Side-chain substitutions in a minibinder against a bacterial JAB domain-containing protein

Target sequence: MRVALRVPFDIQLQVIEHCRAQLPNQACGLLLFDEQGVARAVECTPNAGAWPYGFQIPPESMYQAFTAARAKGLRVQSVYHCHAVSVAVPTGRDLDRPVPPGYLYLIVSLLDPNAPELRGFLLEGSRAREVNLETGEPLQVTA

Starting binder sequence: MTKEELREEFMRVKALYDTDPERAKREARELLKEYKGDPTLADLMRKAIDDKDEQDARFFFQYNAGVIVQDLA

Here is the predicted structure of the unmutated complex.
């Protein structure tokens, strides 16, 4: 019934490159998925949030992204943003984002710009569950 | 109503959409009469309320409500 969302490596690279190109500003955007839950396109958006703490996709850009997705037979199912000065872990502010259930929440860390980190999460109430981006499956909890 | 009270009301209707979308839309339309912030946000929230595409309706409504909540903070 539910399709695991996967982000192929070429899409992961596009996200990272957008985030790198926007430094020192923190980029954000959306991913568009096919019916099999595979990300096929990146919609780079402006970030209207207050640097360095905020991220906000302008609602007009969100509306345009939905329109573009419909025209391509794709669905918006993921939001990403960059942490230019911190690790790729959701903060309390990230958890307060208006992200629907089932969306894949991606965070890029450029704390070390020579070693970018991209991690993905499903937000479940007050918790974030990390997923493997190639398979869409939750990561195993380790001791 | 105060700015803080209006913010709390938009938070409530955002969550209400998950259980009663038609009531959430109706109540959000009334709350927009009290909203004196960015007219572009008000317009986009009205588009979200009127959007007939069921695939996107929940996200568009809840995202716009959340942005209004942040604008009122």
């Amino acid at each position: 019934m539910r399709v695991a969302l996967r982000v192929p490596f070429d899409i992961q690279l596009q996200v990272i490159e957008h985030c790198r190109a926007q430094l020192p500003n923190q980029a954000c955007g959306l991913l568009l998925f096919d019916e099999q839950g595979v990300a096929r396109a990146v919609e780079c958006t402006p970030n209207a949030g207050a640097w360095p703490y905020g991220f906000q996709i302008p609602p007009e850009s969100m509306y345009q992204a939905f329109t573009a997705a419909r025209a391509k037979g794709l669905r918006v199912q993921s939001v990403y943003h960059c942490h230019a000065v911190s690790v790729a872990v959701p903060t309390g502010r990230d958890l307060d984002r208006p992200v629907p259930p089932g969306y894949l929440y991606l965070i890029v860390s450029l704390l070390d710009p020579n070693a970018p980190e991209l991690r993905g999460f499903l937000l479940e109430g007050s918790r974030a569950r990390e997923v493997n981006l190639e398979t869409g499956e939750p990561l195993q909890v380790t001791a | 109503m105060t700015k803080e009270e209006l913010r709390e009301e938009f938070m409530r209707v955002k969550a209400l959409y998950d259980t009663d979308p038609e009531r959430a839309k109706r109540e959000a339309r009334e709350l927009l009469k009290e909203y004196k912030g960015d007219p572009t946000l008000a317009d986009l929230m009205r588009k979200a309320i009127d959007d007939k595409d069921e695939q996107d309706a929940r996200f568009f409504f809840q995202y716009n409500a959340g942005v209004i909540v942040q604008d009122l903070a």

The 73-residue binder met the target mainly through its third and fourth helices and the loop between them. They lay against a target helix bearing Pro59, Glu60, Met62, Tyr63, Phe66 and Arg70, with Arg75 on a nearby strand and Pro98, Pro100 and Tyr103 in a loop. All structures and binding changes here were computed, and none was measured. Each design was compared with its parent, the best design up to that point.

The first design combined Phe59→Leu and Ala73→Gln. Binder Phe59 had packed against the target's Met62, Phe66, Pro100 and Tyr103, while Ala73 had no steady contact. With both in place, predicted binding rose, and this became the parent. Leu59 traded the target's Met62 for Val99, Gln73 stayed unengaged, and several polar contacts rearranged. Position 59 seems the likelier cause, but neither substitution was tested alone.

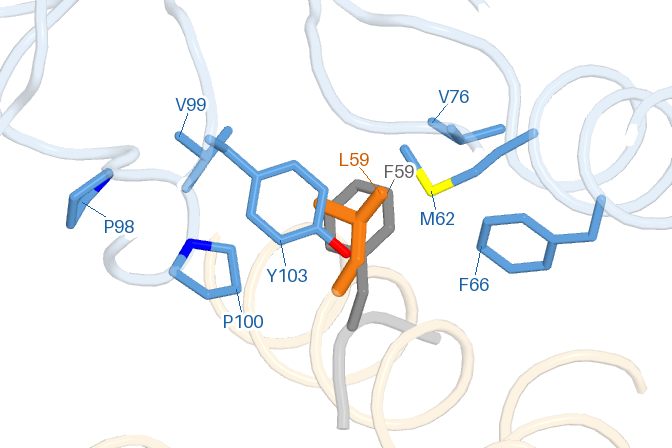
Phe59→Leu near target Met62, Phe66, Val99, Pro100 and Tyr103, with the old side chain gray, the new one orange and target residues blue. These views use one predicted model apiece and draw its polar contacts as dashes; some don't hold up in repeat predictions, and the text doesn't count them.

Phe60→Leu replaced a binder ring that lay against the target's Pro59, Met62, Tyr63 and Phe66. The model expected the target to find this a tighter partner, so it became the parent. Leu60 kept only Met62 and Phe66, but binder Tyr63 and Val67 gained packing on target Pro59. The smaller side chain may have let the helices settle together, despite some lost hydrogen bonds.

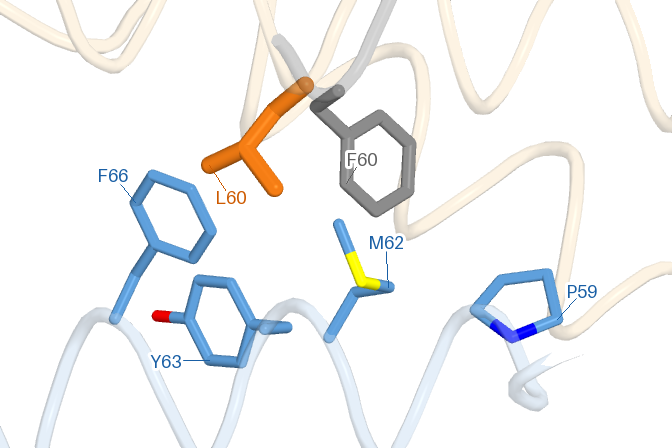
Phe60→Leu beside target Pro59, Met62, Tyr63 and Phe66.

Asn64→His changed a binder residue that only grazed target Pro59. Per the model, it probably impaired recognition of the target. His64 packed on that proline while binder Tyr63 lost its hold there, suggesting that the new ring displaced a more useful contact.

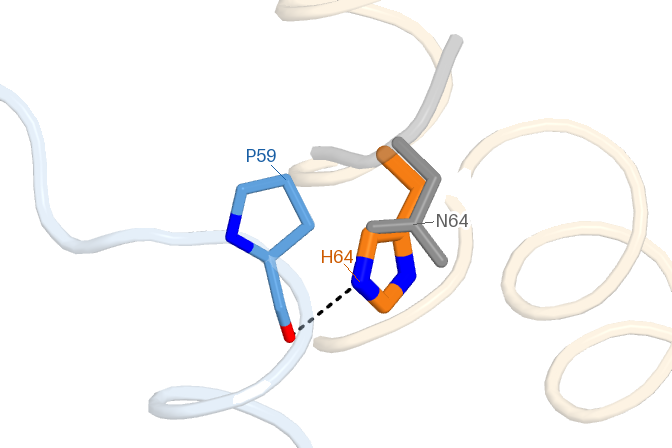
Asn64→His beside target Pro59.

Asp56→Glu lengthened a binder residue that packed on the target's Phe66 and Arg70 and formed salt bridges with Arg70 and Arg75. Its predicted effect was to weaken binding greatly. Glu56 kept Phe66 and the Arg70 bridge but lost Arg75. The charge was unchanged, so the extra methylene probably put the carboxylate out of position.

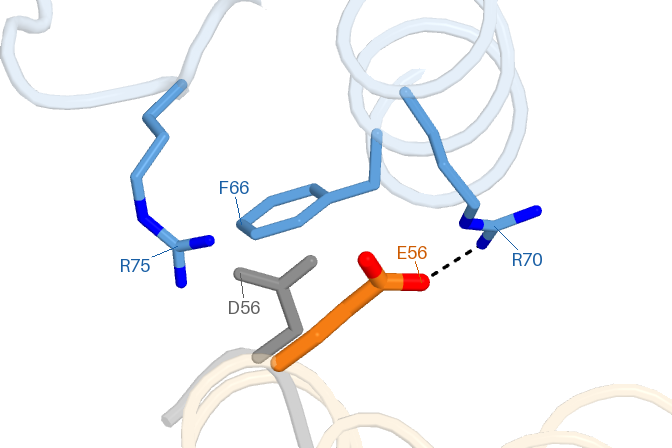
Asp56→Glu with target Phe66, Arg70 and Arg75.

Asp71→Glu made the same exchange at a binder position with no lasting target contact. With it in place, predicted binding stayed about level, and the parent was kept. Glu71 made no steady contact either, which probably explains why length mattered little here.

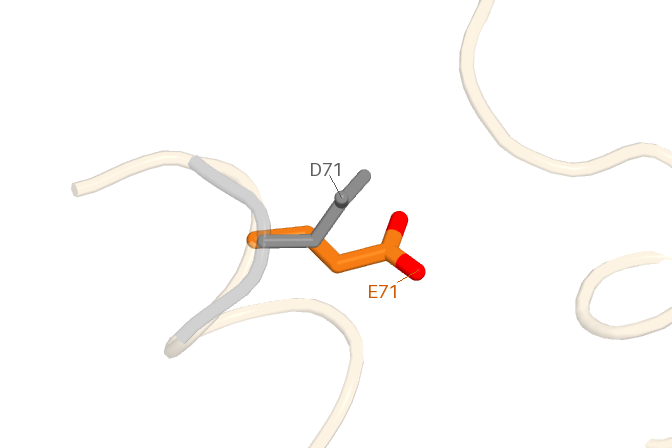
Asp71→Glu, with no target residue close enough to be drawn.

Leu41→Ile came together with Asp56→Leu. Binder Leu41 had rested on target Pro59, and Asp56 had bridged the two arginines. The target was predicted to find this design a looser partner. Ile41 still touched the proline, but Leu56 packed on the target's Met62, Tyr63 and Phe66, the binder shifted, and its Asp51 lost a salt bridge to Arg70. Removing the charge at 56 is a plausible cause, though the pair was not separated.

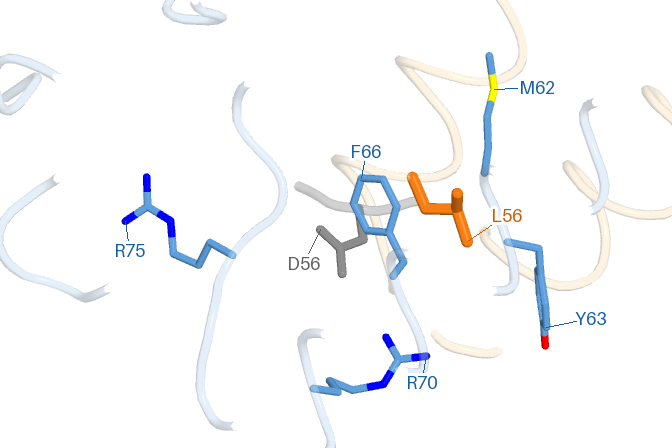
Asp56→Leu with target Met62, Tyr63, Phe66, Arg70 and Arg75.

Another design paired Thr40→Lys with Tyr63→Met. Binder Thr40 had touched target Glu60, while binder Tyr63 hydrogen-bonded to the backbone of target Ile57 and packed on Pro59 and Met62. Per the model, the pair probably impaired recognition severely. Lys40 gained a salt bridge to Glu60, but Met63 kept only the Met62 contact. Methionine lacks the ring and hydroxyl of tyrosine, which may explain the drop, although the lysine cannot be ruled out.

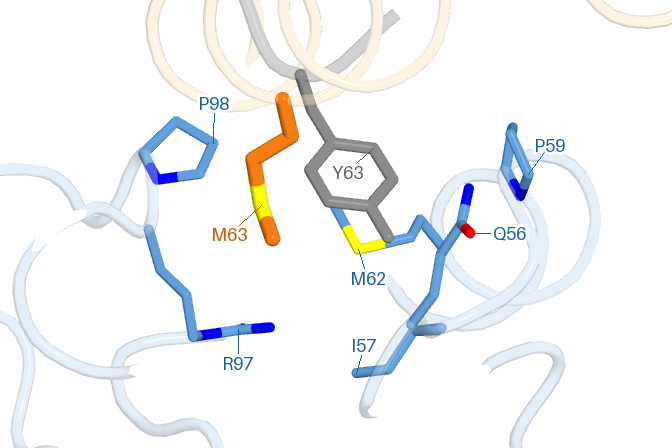
Tyr63→Met near target Ile57, Pro59, Met62 and Pro98.

Asp51→Lys reversed the charge of a binder loop residue that paired with target Arg70. What it did to modelled binding was weaken it sharply. Lys51 merely brushed target Tyr63, and binder Asp53 picked up a bridge to Arg70. That was apparently poor compensation for putting a positive charge near an arginine.

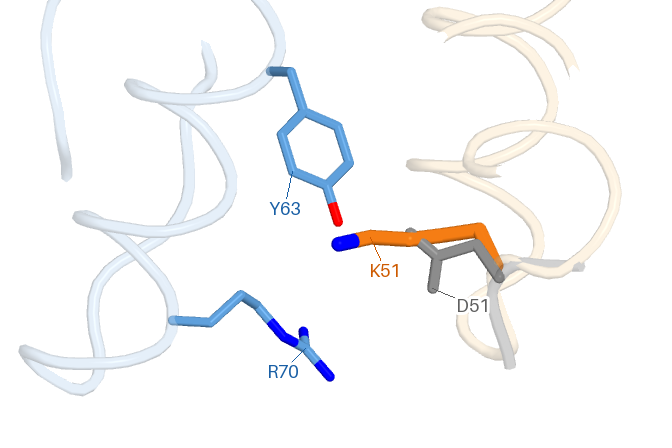
Asp51→Lys with target Tyr63 and Arg70.

Asp53→Ser altered the same binder loop, where Asp53 formed a salt bridge with target Arg75. With serine in place, predicted binding fell. Ser53 made only glancing contact with target Arg70, and a neutral hydroxyl presumably could not stand in for the carboxylate.

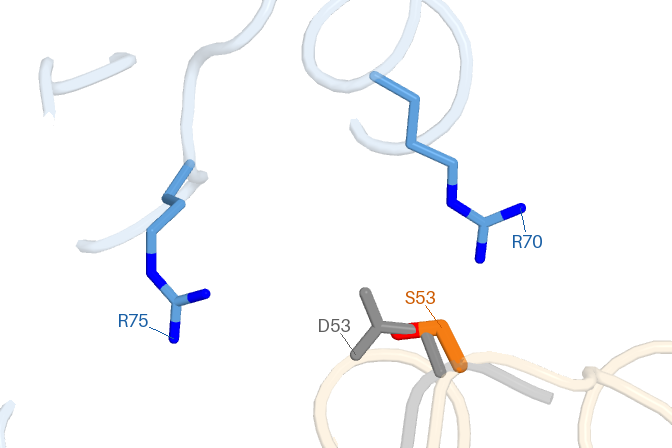
Asp53→Ser with target Arg70 and Arg75.

Asp56→Met returned to the binder aspartate that engaged the target's Phe66, Arg70 and Arg75. The target was expected to find this a much looser partner. Met56 packed on target Tyr63 and Phe66, both salt bridges disappeared, and the binder shifted. Together with the glutamate and leucine designs, this suggested that the position needed both a negative charge and a short reach.

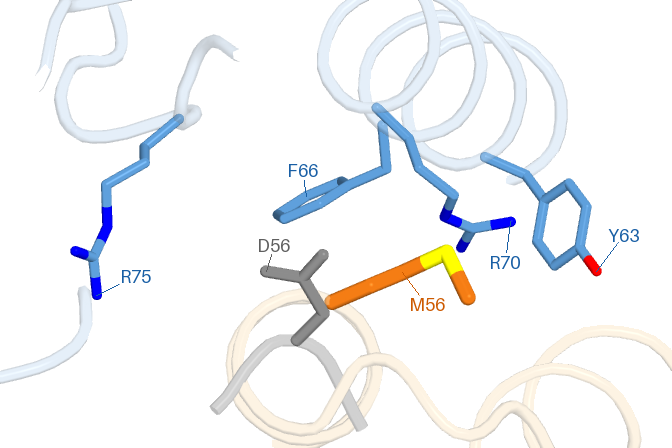
Asp56→Met with target Tyr63, Phe66, Arg70 and Arg75.

Leu59→Met replaced the binder leucine lying against the target's Phe66, Pro100 and Tyr103. Per the model, it probably left recognition about the same, and the parent stayed. Met59 gained target Met62 and lost Tyr103, apparently an even trade between hydrophobic side chains of similar size.

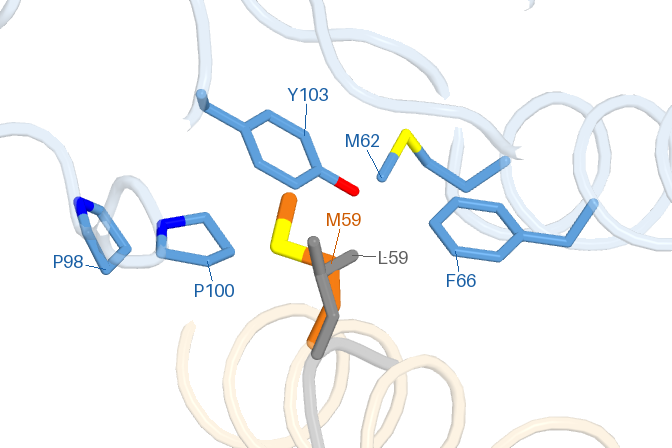
Leu59→Met among target Met62, Phe66, Pro100 and Tyr103.

Asp53→Thr again replaced the binder's salt-bridge partner for target Arg75. The computed effect was to weaken binding greatly. Thr53 hardly reached target Arg70, and binder Leu60 came off target Met62. As with serine, the missing charge probably hurt, and the lost packing may explain the larger fall.

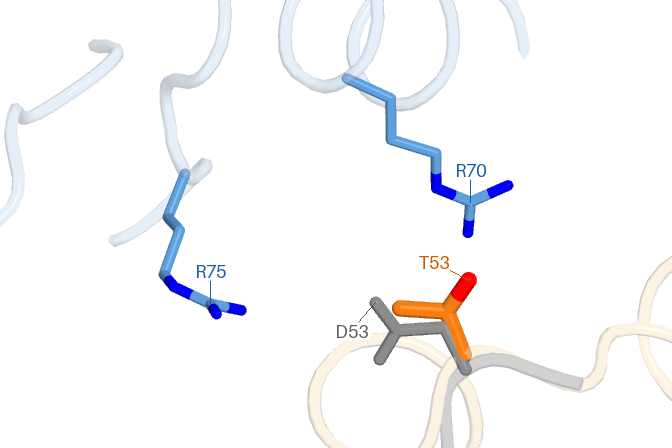
Asp53→Thr with target Arg70 and Arg75.

Leu44→Ile changed a residue on the binder's third helix that packed against the target's Pro59, Glu60 and Tyr63. With isoleucine in place, predicted binding fell steeply. Ile44 no longer reached Tyr63, and binder Leu60 lost target Met62. Moving the branch closer to the backbone seems to have spoiled a close fit, even with size unchanged.

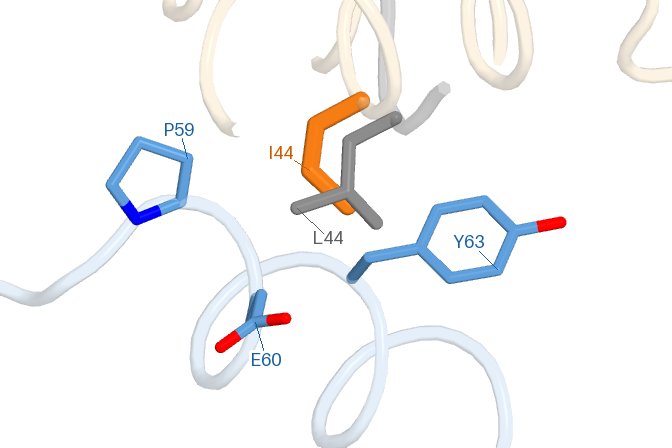
Leu44→Ile beside target Pro59, Glu60 and Tyr63.

Leu60→Met exchanged the binder leucine that touched the target's Met62 and Phe66. The model expected the target to find this a looser partner. Met60 kept Phe66 but traded Met62 for target Tyr63. Since phenylalanine had also reached that tyrosine and fared worse, the spot seemed to suit leucine's compact shape.

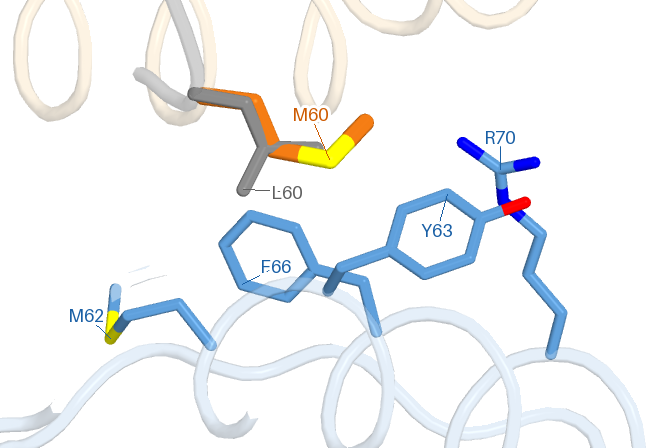
Leu60→Met with target Met62, Tyr63 and Phe66.

Thr40→Val was then combined with Leu44→Ile. Binder Thr40 had leaned on target Glu60, and Leu44 on Pro59, Glu60 and Tyr63. Per the model, the pair probably impaired recognition badly. Val40 scarcely touched Glu60, Ile44 again missed target Tyr63, and binder Leu60 and Tyr63 both lost packing. The isoleucine alone had caused a large drop, so it could account for this one, and valine offered no evident rescue.

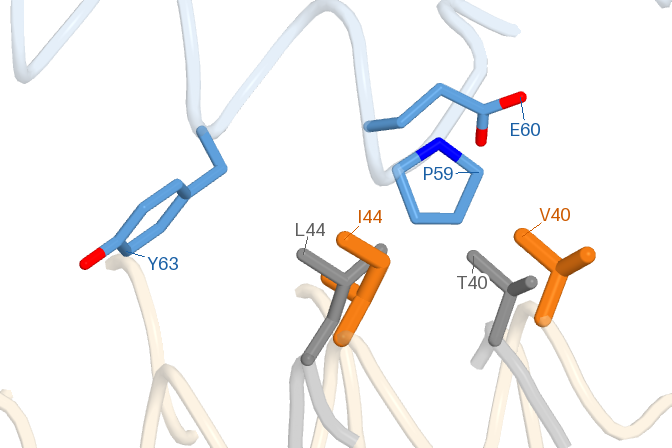
Thr40→Val and Leu44→Ile beside target Pro59, Glu60 and Tyr63.

Leu59→Trp put a large ring system where the binder's leucine met the target's Phe66, Pro100 and Tyr103. What it did to predicted binding was strengthen it, and this became the parent. Trp59 kept those contacts, added the target's Met62, Val99 and the strand from Val76 to Val79, and hydrogen-bonded to the backbone of Pro98. The indole probably filled a pocket that leucine, methionine and phenylalanine had only partly occupied, while offering an NH that they lack.

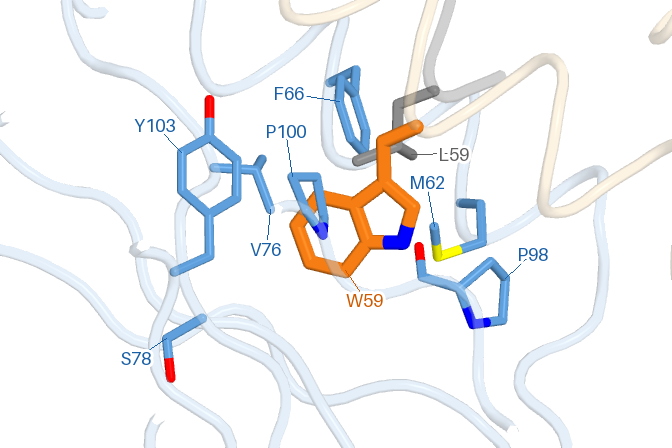
Leu59→Trp among target Met62, Phe66, Val76, Ser78, Pro98, Pro100 and Tyr103.

Leu44→Phe enlarged the binder residue resting on the target's Pro59, Glu60 and Tyr63. With it in place, modelled binding fell. Phe44 kept those partners and binder Trp59 reached target Leu30, but binder Leu60 lost target Met62 and binder Tyr63 lost target Pro59. Like isoleucine, the ring seems to have disturbed packing along the neighboring helix.

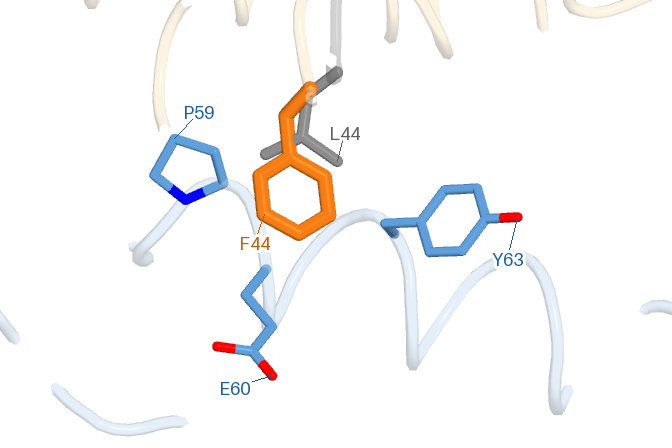
Leu44→Phe beside target Pro59, Glu60 and Tyr63.

The best design overall carried Phe59→Trp, Phe60→Leu and Ala73→Gln relative to the start. It was predicted to bind far better than the starting binder, and the model was confident in its interface.

Final binder sequence: MTKEELREEFMRVKALYDTDPERAKREARELLKEYKGDPTLADLMRKAIDDKDEQDARWLFQYNAGVIVQDLQ

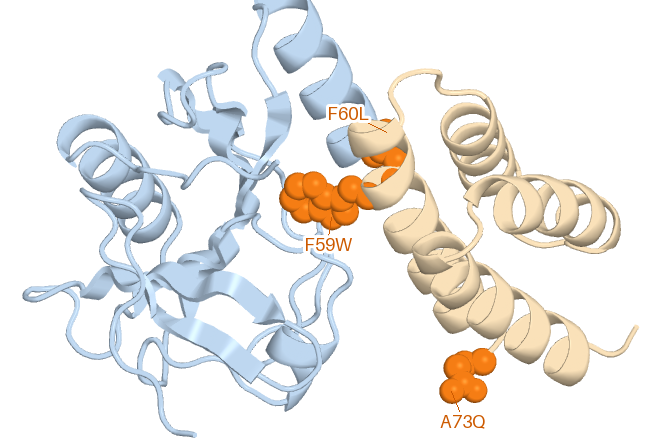
The whole final complex, with the target pale blue, the binder pale orange and side chains that differ from the start as orange spheres.

For this target, the predictions favored tryptophan at binder position 59, filling the pocket between the target's helix, strand and proline-rich loop. They favored leucine at binder positions 44 and 60 against the target helix, where both added bulk and a different shape were costly. Binder Tyr63 looked worth keeping for its ring and backbone hydrogen bond, though it was only changed as part of a pair. Facing target Arg70 and Arg75, the predictions favored aspartates at binder positions 51, 53 and 56. The things to avoid were a positive charge at 51, neutral residues at 53 or 56, a longer acid at 56, and histidine at 64.